# Fitting a two-helix minibinder to a ferredoxin-type domain

How can a small protein cover exposed hydrophobic side chains while satisfying the charges and backbone groups among them? Burying nonpolar surface is generally favorable, but polar groups that lose water need new partners. This mixture confronts a 63-residue minibinder at a loop-rich site on a 2Fe-2S ferredoxin-type domain-containing protein from Spirochaetota.

Target sequence: MTIDFILNGEDVSIKAEPLERLSELLRDRFGLSSLMSDCLDGICGKCILLLDGRLVNSCLVPAFKVRGSEVISYEGFRSTEAHETVTRAFKEAGAELCGFCDAAVFMAAGSLLESAERPTDTDINETMSSVYCRCATPSVTLGAVRNAIESTMGGKYNRAR

Starting binder: GSPHFQMVAAKLRKQLGESMQDIANLLRELEGKFASPADREEFLRKVRRFVEEIEEIFRRAAQ

The predicted pose of the binder on its target:
Amino acid sequence: MTIDFILNGEDVSIKAEPLERLSELLRDRFGLSSLMSDCLDGICGKCILLLDGRLVNSCLVPAFKVRGSEVISYEGFRSTEAHETVTRAFKEAGAELCGFCDAAVFMAAGSLLESAERPTDTDINETMSSVYCRCATPSVTLGAVRNAIESTMGGKYNRAR
Amino acid sequence: GSPHFQMVAAKLRKQLGESMQDIANLLRELEGKFASPADREEFLRKVRRFVEEIEEIFRRAAQ
């Protein structure tokens, strides 16, 4: 099947098996090393990416699903202002990640910064629940995310003045 | 599992349901367009493999 989609801002066309897992396609055919295929405990937060602006676990997504869609992987995300804001907030909070789940955690946090309205605590919890990180406690991670939101959303909502 | 682990597992289960619906829709799109009954059976075999791999992930997560 020919699959046409936008990957990290670039139009791409690839011939692939429609039921290949998306994470495997992107890693193996496009060299996106942020998408790890190994899952240490059977749940893999390392396959998180944005599909049409929504967080998905790409290891659960069949490749044909991205037809006519836009995919942002960590490789695309790390050059954005949202990435800079999130990584700075995590550093300031002393939230040490093991380098294994960093991409997924930062992607999830970054997706909250793109919200049109200020995320509620429920929104933050639901979004961060799509990532399982064993390297940092949930309380530290959520604290860093709230700090990132405050540094972005405060200015964002104040600009209308 | 931890409460955080349980929340992650629940979101993954919901996402799997969405992927299965997408696959069911693709099968309906392809119905009648397979070049042979063997090609249709091969597609269904690939669907079963996709499901089995993900069910194993959930089985391990439930431990």

All structures and binding outcomes here are computed predictions, not measurements. Each variant is built on and compared with the reference, the best design so far. Residues belong to the binder unless identified as the target's.

## F43W/F50V

Q: What happens when one helix 2 phenylalanine grows to tryptophan and another shrinks to valine?

A: Predicted binding is weaker, so the start remains the reference. W43 rests on target L19, as F43 does. F50 covers target R21, V61 and P62, whereas valine makes no lasting contact, making its short reach the likelier cause.

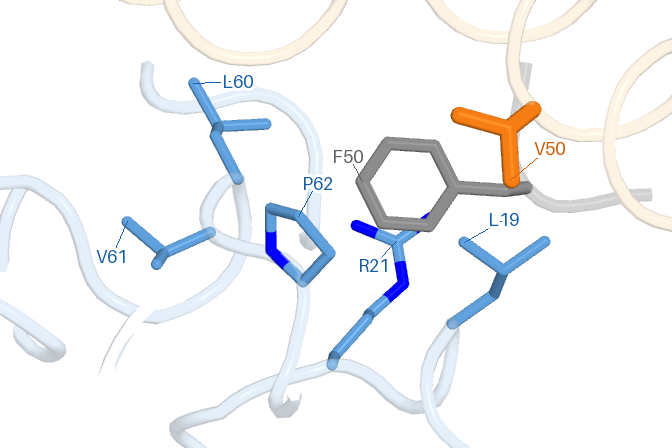
F50V, with the old side chain gray, the new one orange, and target residues including R21, V61 and P62 blue. The close-ups each come from a single predicted structure, whose polar contacts are dashed; the text goes by what most predictions agree on, which may be fewer bonds.

## K11A/F58I

Q: What follows from alanine at 11 in helix 1 and isoleucine at 58 in helix 2?

A: Stronger predicted binding makes this the reference. Alanine gives up lysine's hydrogen bond to the target E126 backbone, and neither residue at 58 steadily touches the target. Nearby I57 and R60 now reach target L40, so helix 2 may settle differently, though neither mutation can be credited alone.

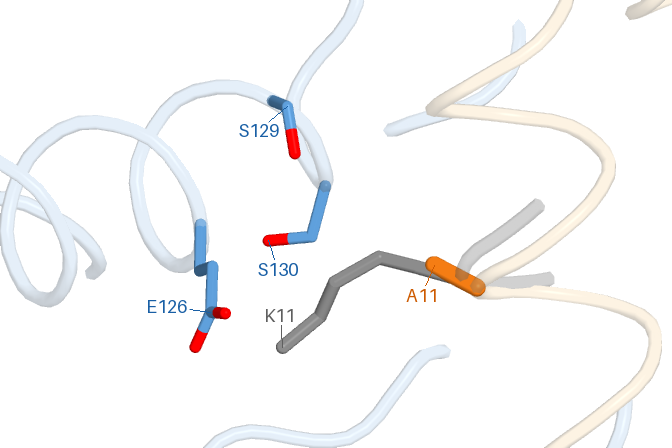
K11A beside target E126, S129 and S130.

## F50Y/I54Q

Q: How does helix 2 fare with polar groups added at 50 and 54?

A: Predicted binding weakens, and the pair is dropped. Tyrosine hydrogen-bonds to the target L60 backbone and keeps target P62, but leaves target R21 and V61. Glutamine, like isoleucine, lies against target L60. The new bond may not repay the lost packing.

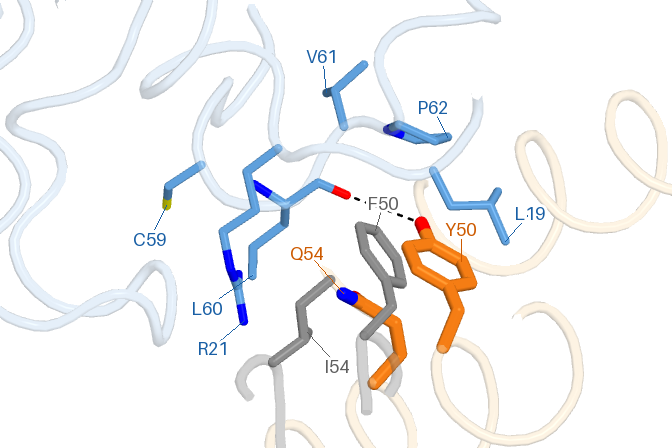
F50Y/I54Q with target R21, L60, V61 and P62.

## Q15F/L26T

Q: Suppose helix 1 takes phenylalanine at 15 and threonine at 26?

A: Predicted binding is far weaker. In the reference, which stands, Q15 fits against target V56, N57 and L60 and hydrogen-bonds to the N57 backbone, while L26 meets target F64. The variant cannot be placed reliably, so blaming the missing amide is only an inference.

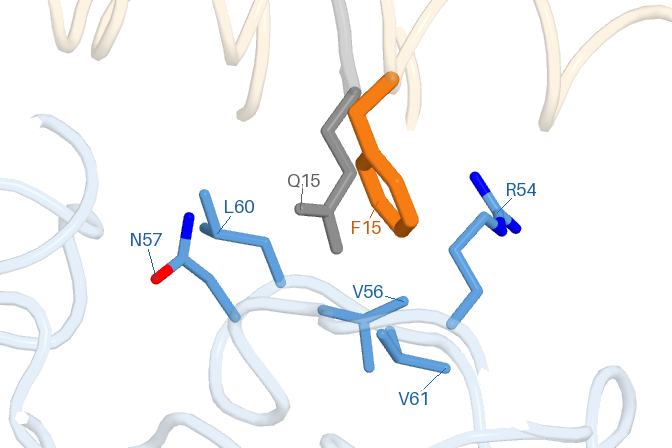
Q15F near target V56, N57 and L60.

## F5S/A11K/V47Q

Q: What if lysine returns to 11 while positions 5 and 47 turn polar?

A: Predicted binding is stronger, and all three carry forward. K11 reaches target S130, where alanine has no steady partner. S5 only grazes target Y132, and Q47 target L19, both of which their predecessors pack against. Those hydrophobic contacts seem dispensable, but the source of the gain is unclear.

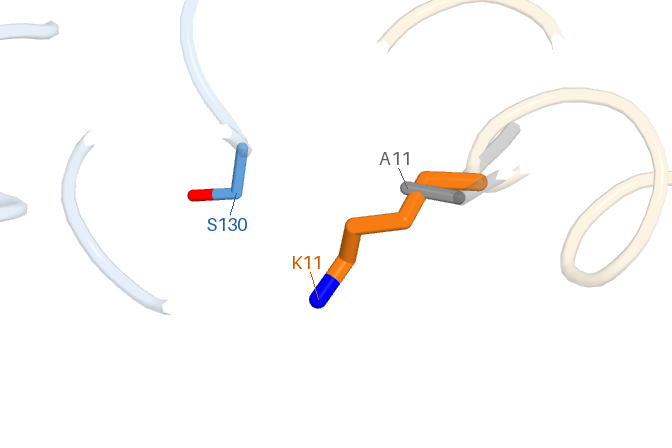
A11K next to target S130.

## S19N/D22N/E53A

Q: What comes of asparagines at 19 and 22, with alanine at 53?

A: The result is weaker predicted binding, leaving the reference in place. N19 keeps serine's hydrogen bond to the target L60 backbone and adds contacts with target P62 and K65. However, the salt bridges from D22 to target K65 and from E53 to target R21 disappear, and either loss may outweigh those additions.

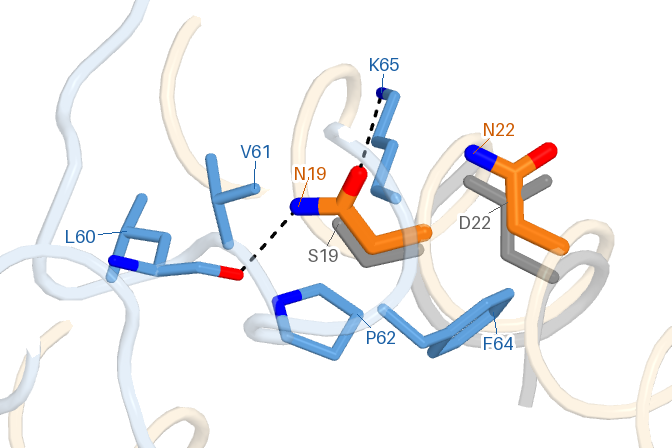
S19N/D22N with target L60, P62, F64 and K65.

## I57V/R60H

Q: How do valine and histidine behave near the end of helix 2?

A: Predicted binding is about the same, and neither is adopted. Valine retains target C39 and L40 but loses target C59. Histidine trades arginine's packing and backbone hydrogen bond at target L40 for contact with target G42. This end appears to allow some rearrangement.

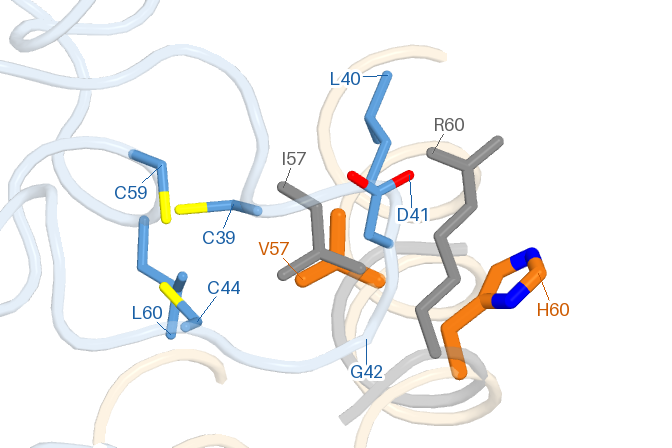
I57V/R60H beside target C39, L40, G42 and C59.

## F50E/R60D

Q: What do acidic side chains do at 50 and 60?

A: They make predicted binding much weaker and are discarded. No dependable bound arrangement emerges. Glutamate removes the ring covering target V61 and P62, and aspartate replaces the arginine bonded to the target L40 backbone. Placing a charge on the nonpolar patch is plausibly costly.

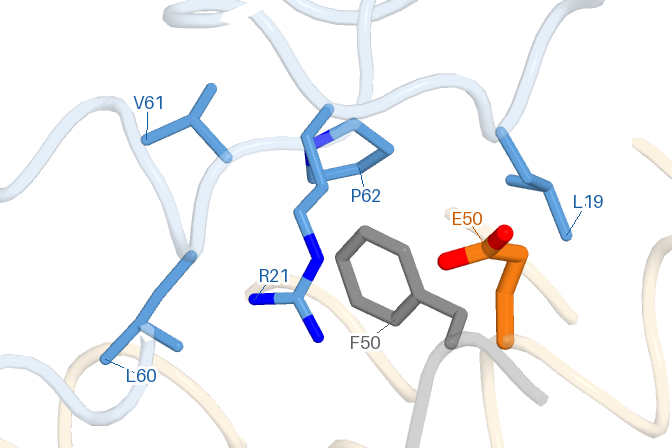
F50E near target R21, V61 and P62.

## K46Y/A61M

Q: What about tyrosine at 46 and methionine at 61, both in helix 2?

A: Predicted binding becomes far weaker, so the reference holds. Tyrosine leans on target L19 in place of lysine's salt bridge to target E17. Methionine reaches target C44 and Y132, where alanine makes no stable contact. The missing charge pair or crowding at the helix end could be responsible.

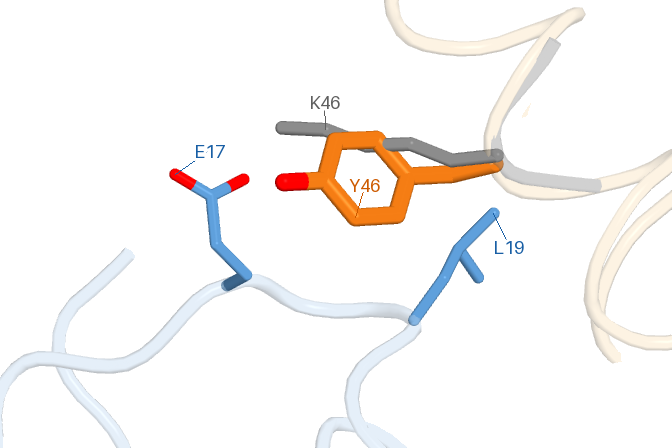
K46Y with target E17 and L19.

## F50L/I57K

Q: How does the site respond to leucine at 50 and lysine at 57?

A: Much weaker predicted binding rules out this pair. Leucine keeps target R21 but misses target V61 and P62. Lysine abandons isoleucine's contacts with target C39, L40 and C59, touching target G42 and bringing positive charge close to target R21. Lost packing and repulsion may both contribute.

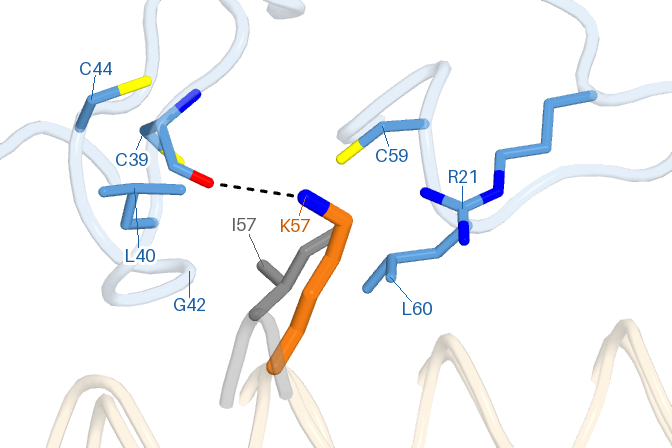
I57K among target R21, C39, L40, G42 and C59.

## Q15N/E53W

Q: What happens with a shorter amide at 15 and tryptophan at 53?

A: Predicted binding is weaker, and the reference is retained. Asparagine still touches target L60 but loses target V56 and the backbone bond to target N57, probably through lack of reach. Tryptophan lies against target R21 but cannot form glutamate's salt bridge.

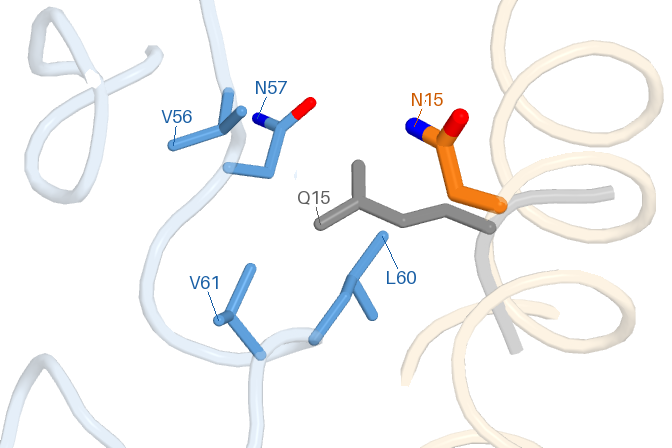
Q15N beside target V56, N57 and L60.

## K11L/I54S

Q: Suppose position 11 becomes leucine and position 54 serine?

A: Predicted binding strengthens, giving a new reference. Leucine meets target S130 as lysine does. Serine exchanges packing on target L60 for a hydrogen bond to target R21, which also bonds to the F50 backbone, while I58 now contacts target L60. Its small size may allow an arrangement that the earlier glutamine does not, although the two mutations are not separated.

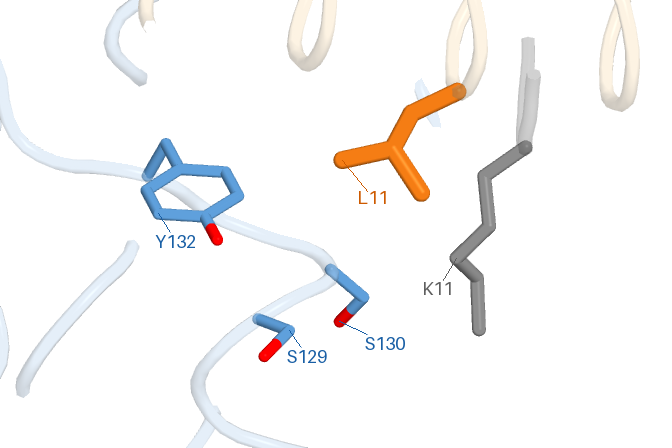
K11L with target S129, S130 and Y132.

## L11A/L26F

Q: What follows when one helix 1 leucine becomes alanine and another phenylalanine?

A: Predicted binding hardly changes, and both leucines stay. Alanine still contacts target S130. F26 adds target P18 and R67 to leucine's partners, target M1 and F64. A broader footprint need not bring a net gain.

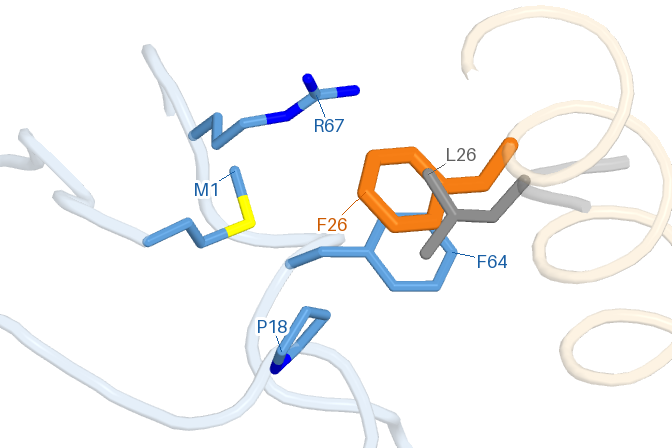
L26F among target M1, P18, F64 and R67.

## I23Y/A61T

Q: How do tyrosine at 23 and threonine at 61 fare?

A: Predicted binding is far weaker, and neither is kept. Tyrosine preserves isoleucine's contact with target L19 but loses target P62. Threonine brushes target G42 and C44, whereas alanine brushes target R134. I57 and I58 both leave target L60, suggesting that added bulk disturbs the fit.

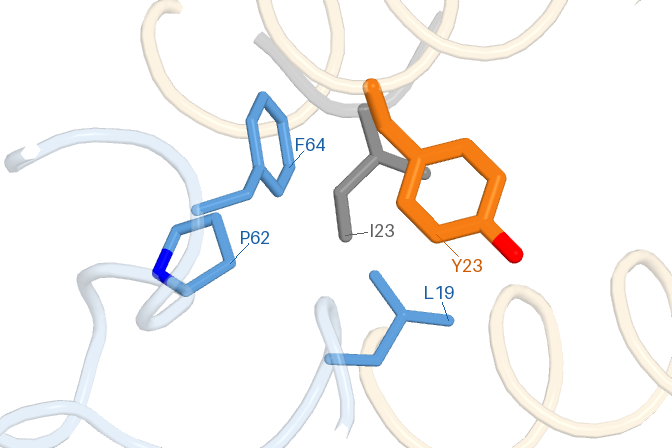
I23Y beside target L19, P62 and F64.

## L11M/D22N

Q: What if methionine occupies 11 and position 22 loses its charge?

A: Predicted binding stays about level, so the reference remains. Methionine keeps the contact with target S130, and asparagine rests on target K65 without the salt bridge. That bridge seems dispensable, which points toward S19N or E53A in the earlier variant containing D22N.

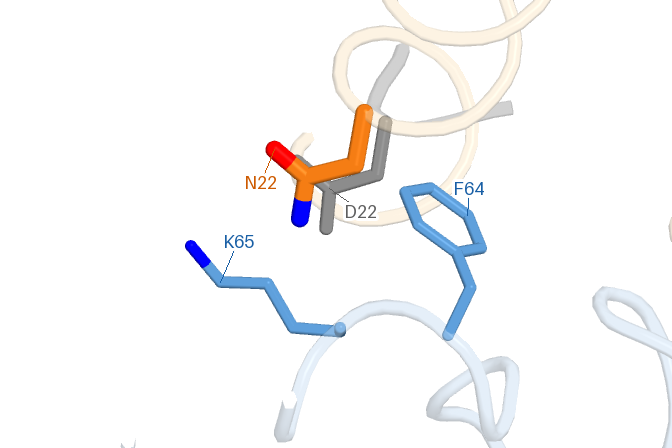
D22N with target F64 and K65.

## L11A/Q15F/E53L

Q: What results from alanine at 11, phenylalanine at 15 and leucine at 53?

A: Predicted binding is much weaker, and the variant is set aside. F15 keeps glutamine's packing on target V56, L60 and V61 but lacks its bond to the target N57 backbone. L53 loses the salt bridge to target R21, and A11 leaves target S130. The binder shifts, and S19 loses its bond to the target L60 backbone, suggesting that polar contacts help position the helices.

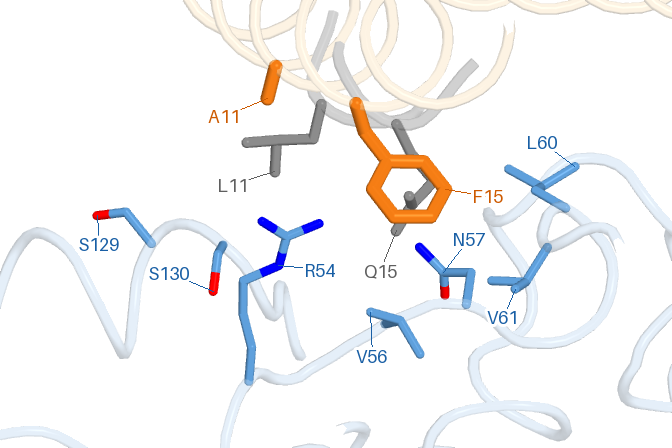
Q15F/L11A near target V56, N57, L60 and S130.

## The final design and what the target wants

The best design is the reference established by K11L/I54S. It differs from the start by F5S/K11L/V47Q/I54S/F58I, with far stronger predicted binding and a confidently modelled interface.

Final binder: GSPHSQMVAALLRKQLGESMQDIANLLRELEGKFASPADREEFLRKQRRFVEESEEIIRRAAQ

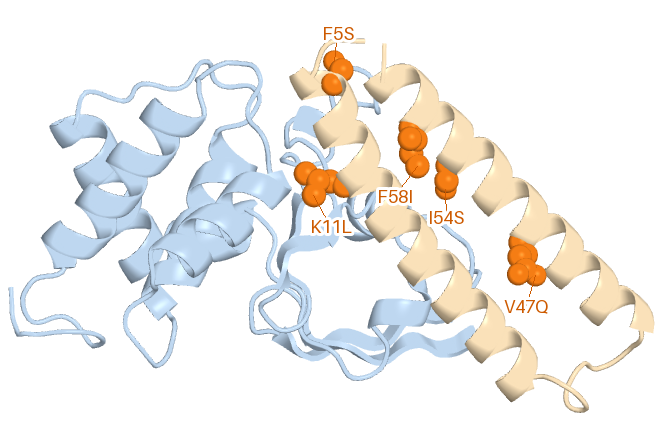
The final complex, with the target pale blue, the binder pale orange, and side chains that differ from the start as orange spheres.

Because every variant combines mutations, preferences at single positions are inferences. The predictions favor a hydrophobic center: phenylalanine at 50 over target V61 and P62, isoleucine at 23 against target L19 and P62, and aliphatic residues at 12, 57 and 58 around target L60.

They also favor polar groups of suitable reach: Q15 and S19 bonding to the target backbone, E53 and a small S54 engaging target R21, and K46 pairing with target E17. Position 11 tolerates varied side chains, 22 accepts a neutral amide, and 26 accepts leucine or phenylalanine.

The predictions argue against replacing F50 or Q15, removing the charge at 46 or 53, placing a positive charge near target R21, and adding bulk at 23 or 61.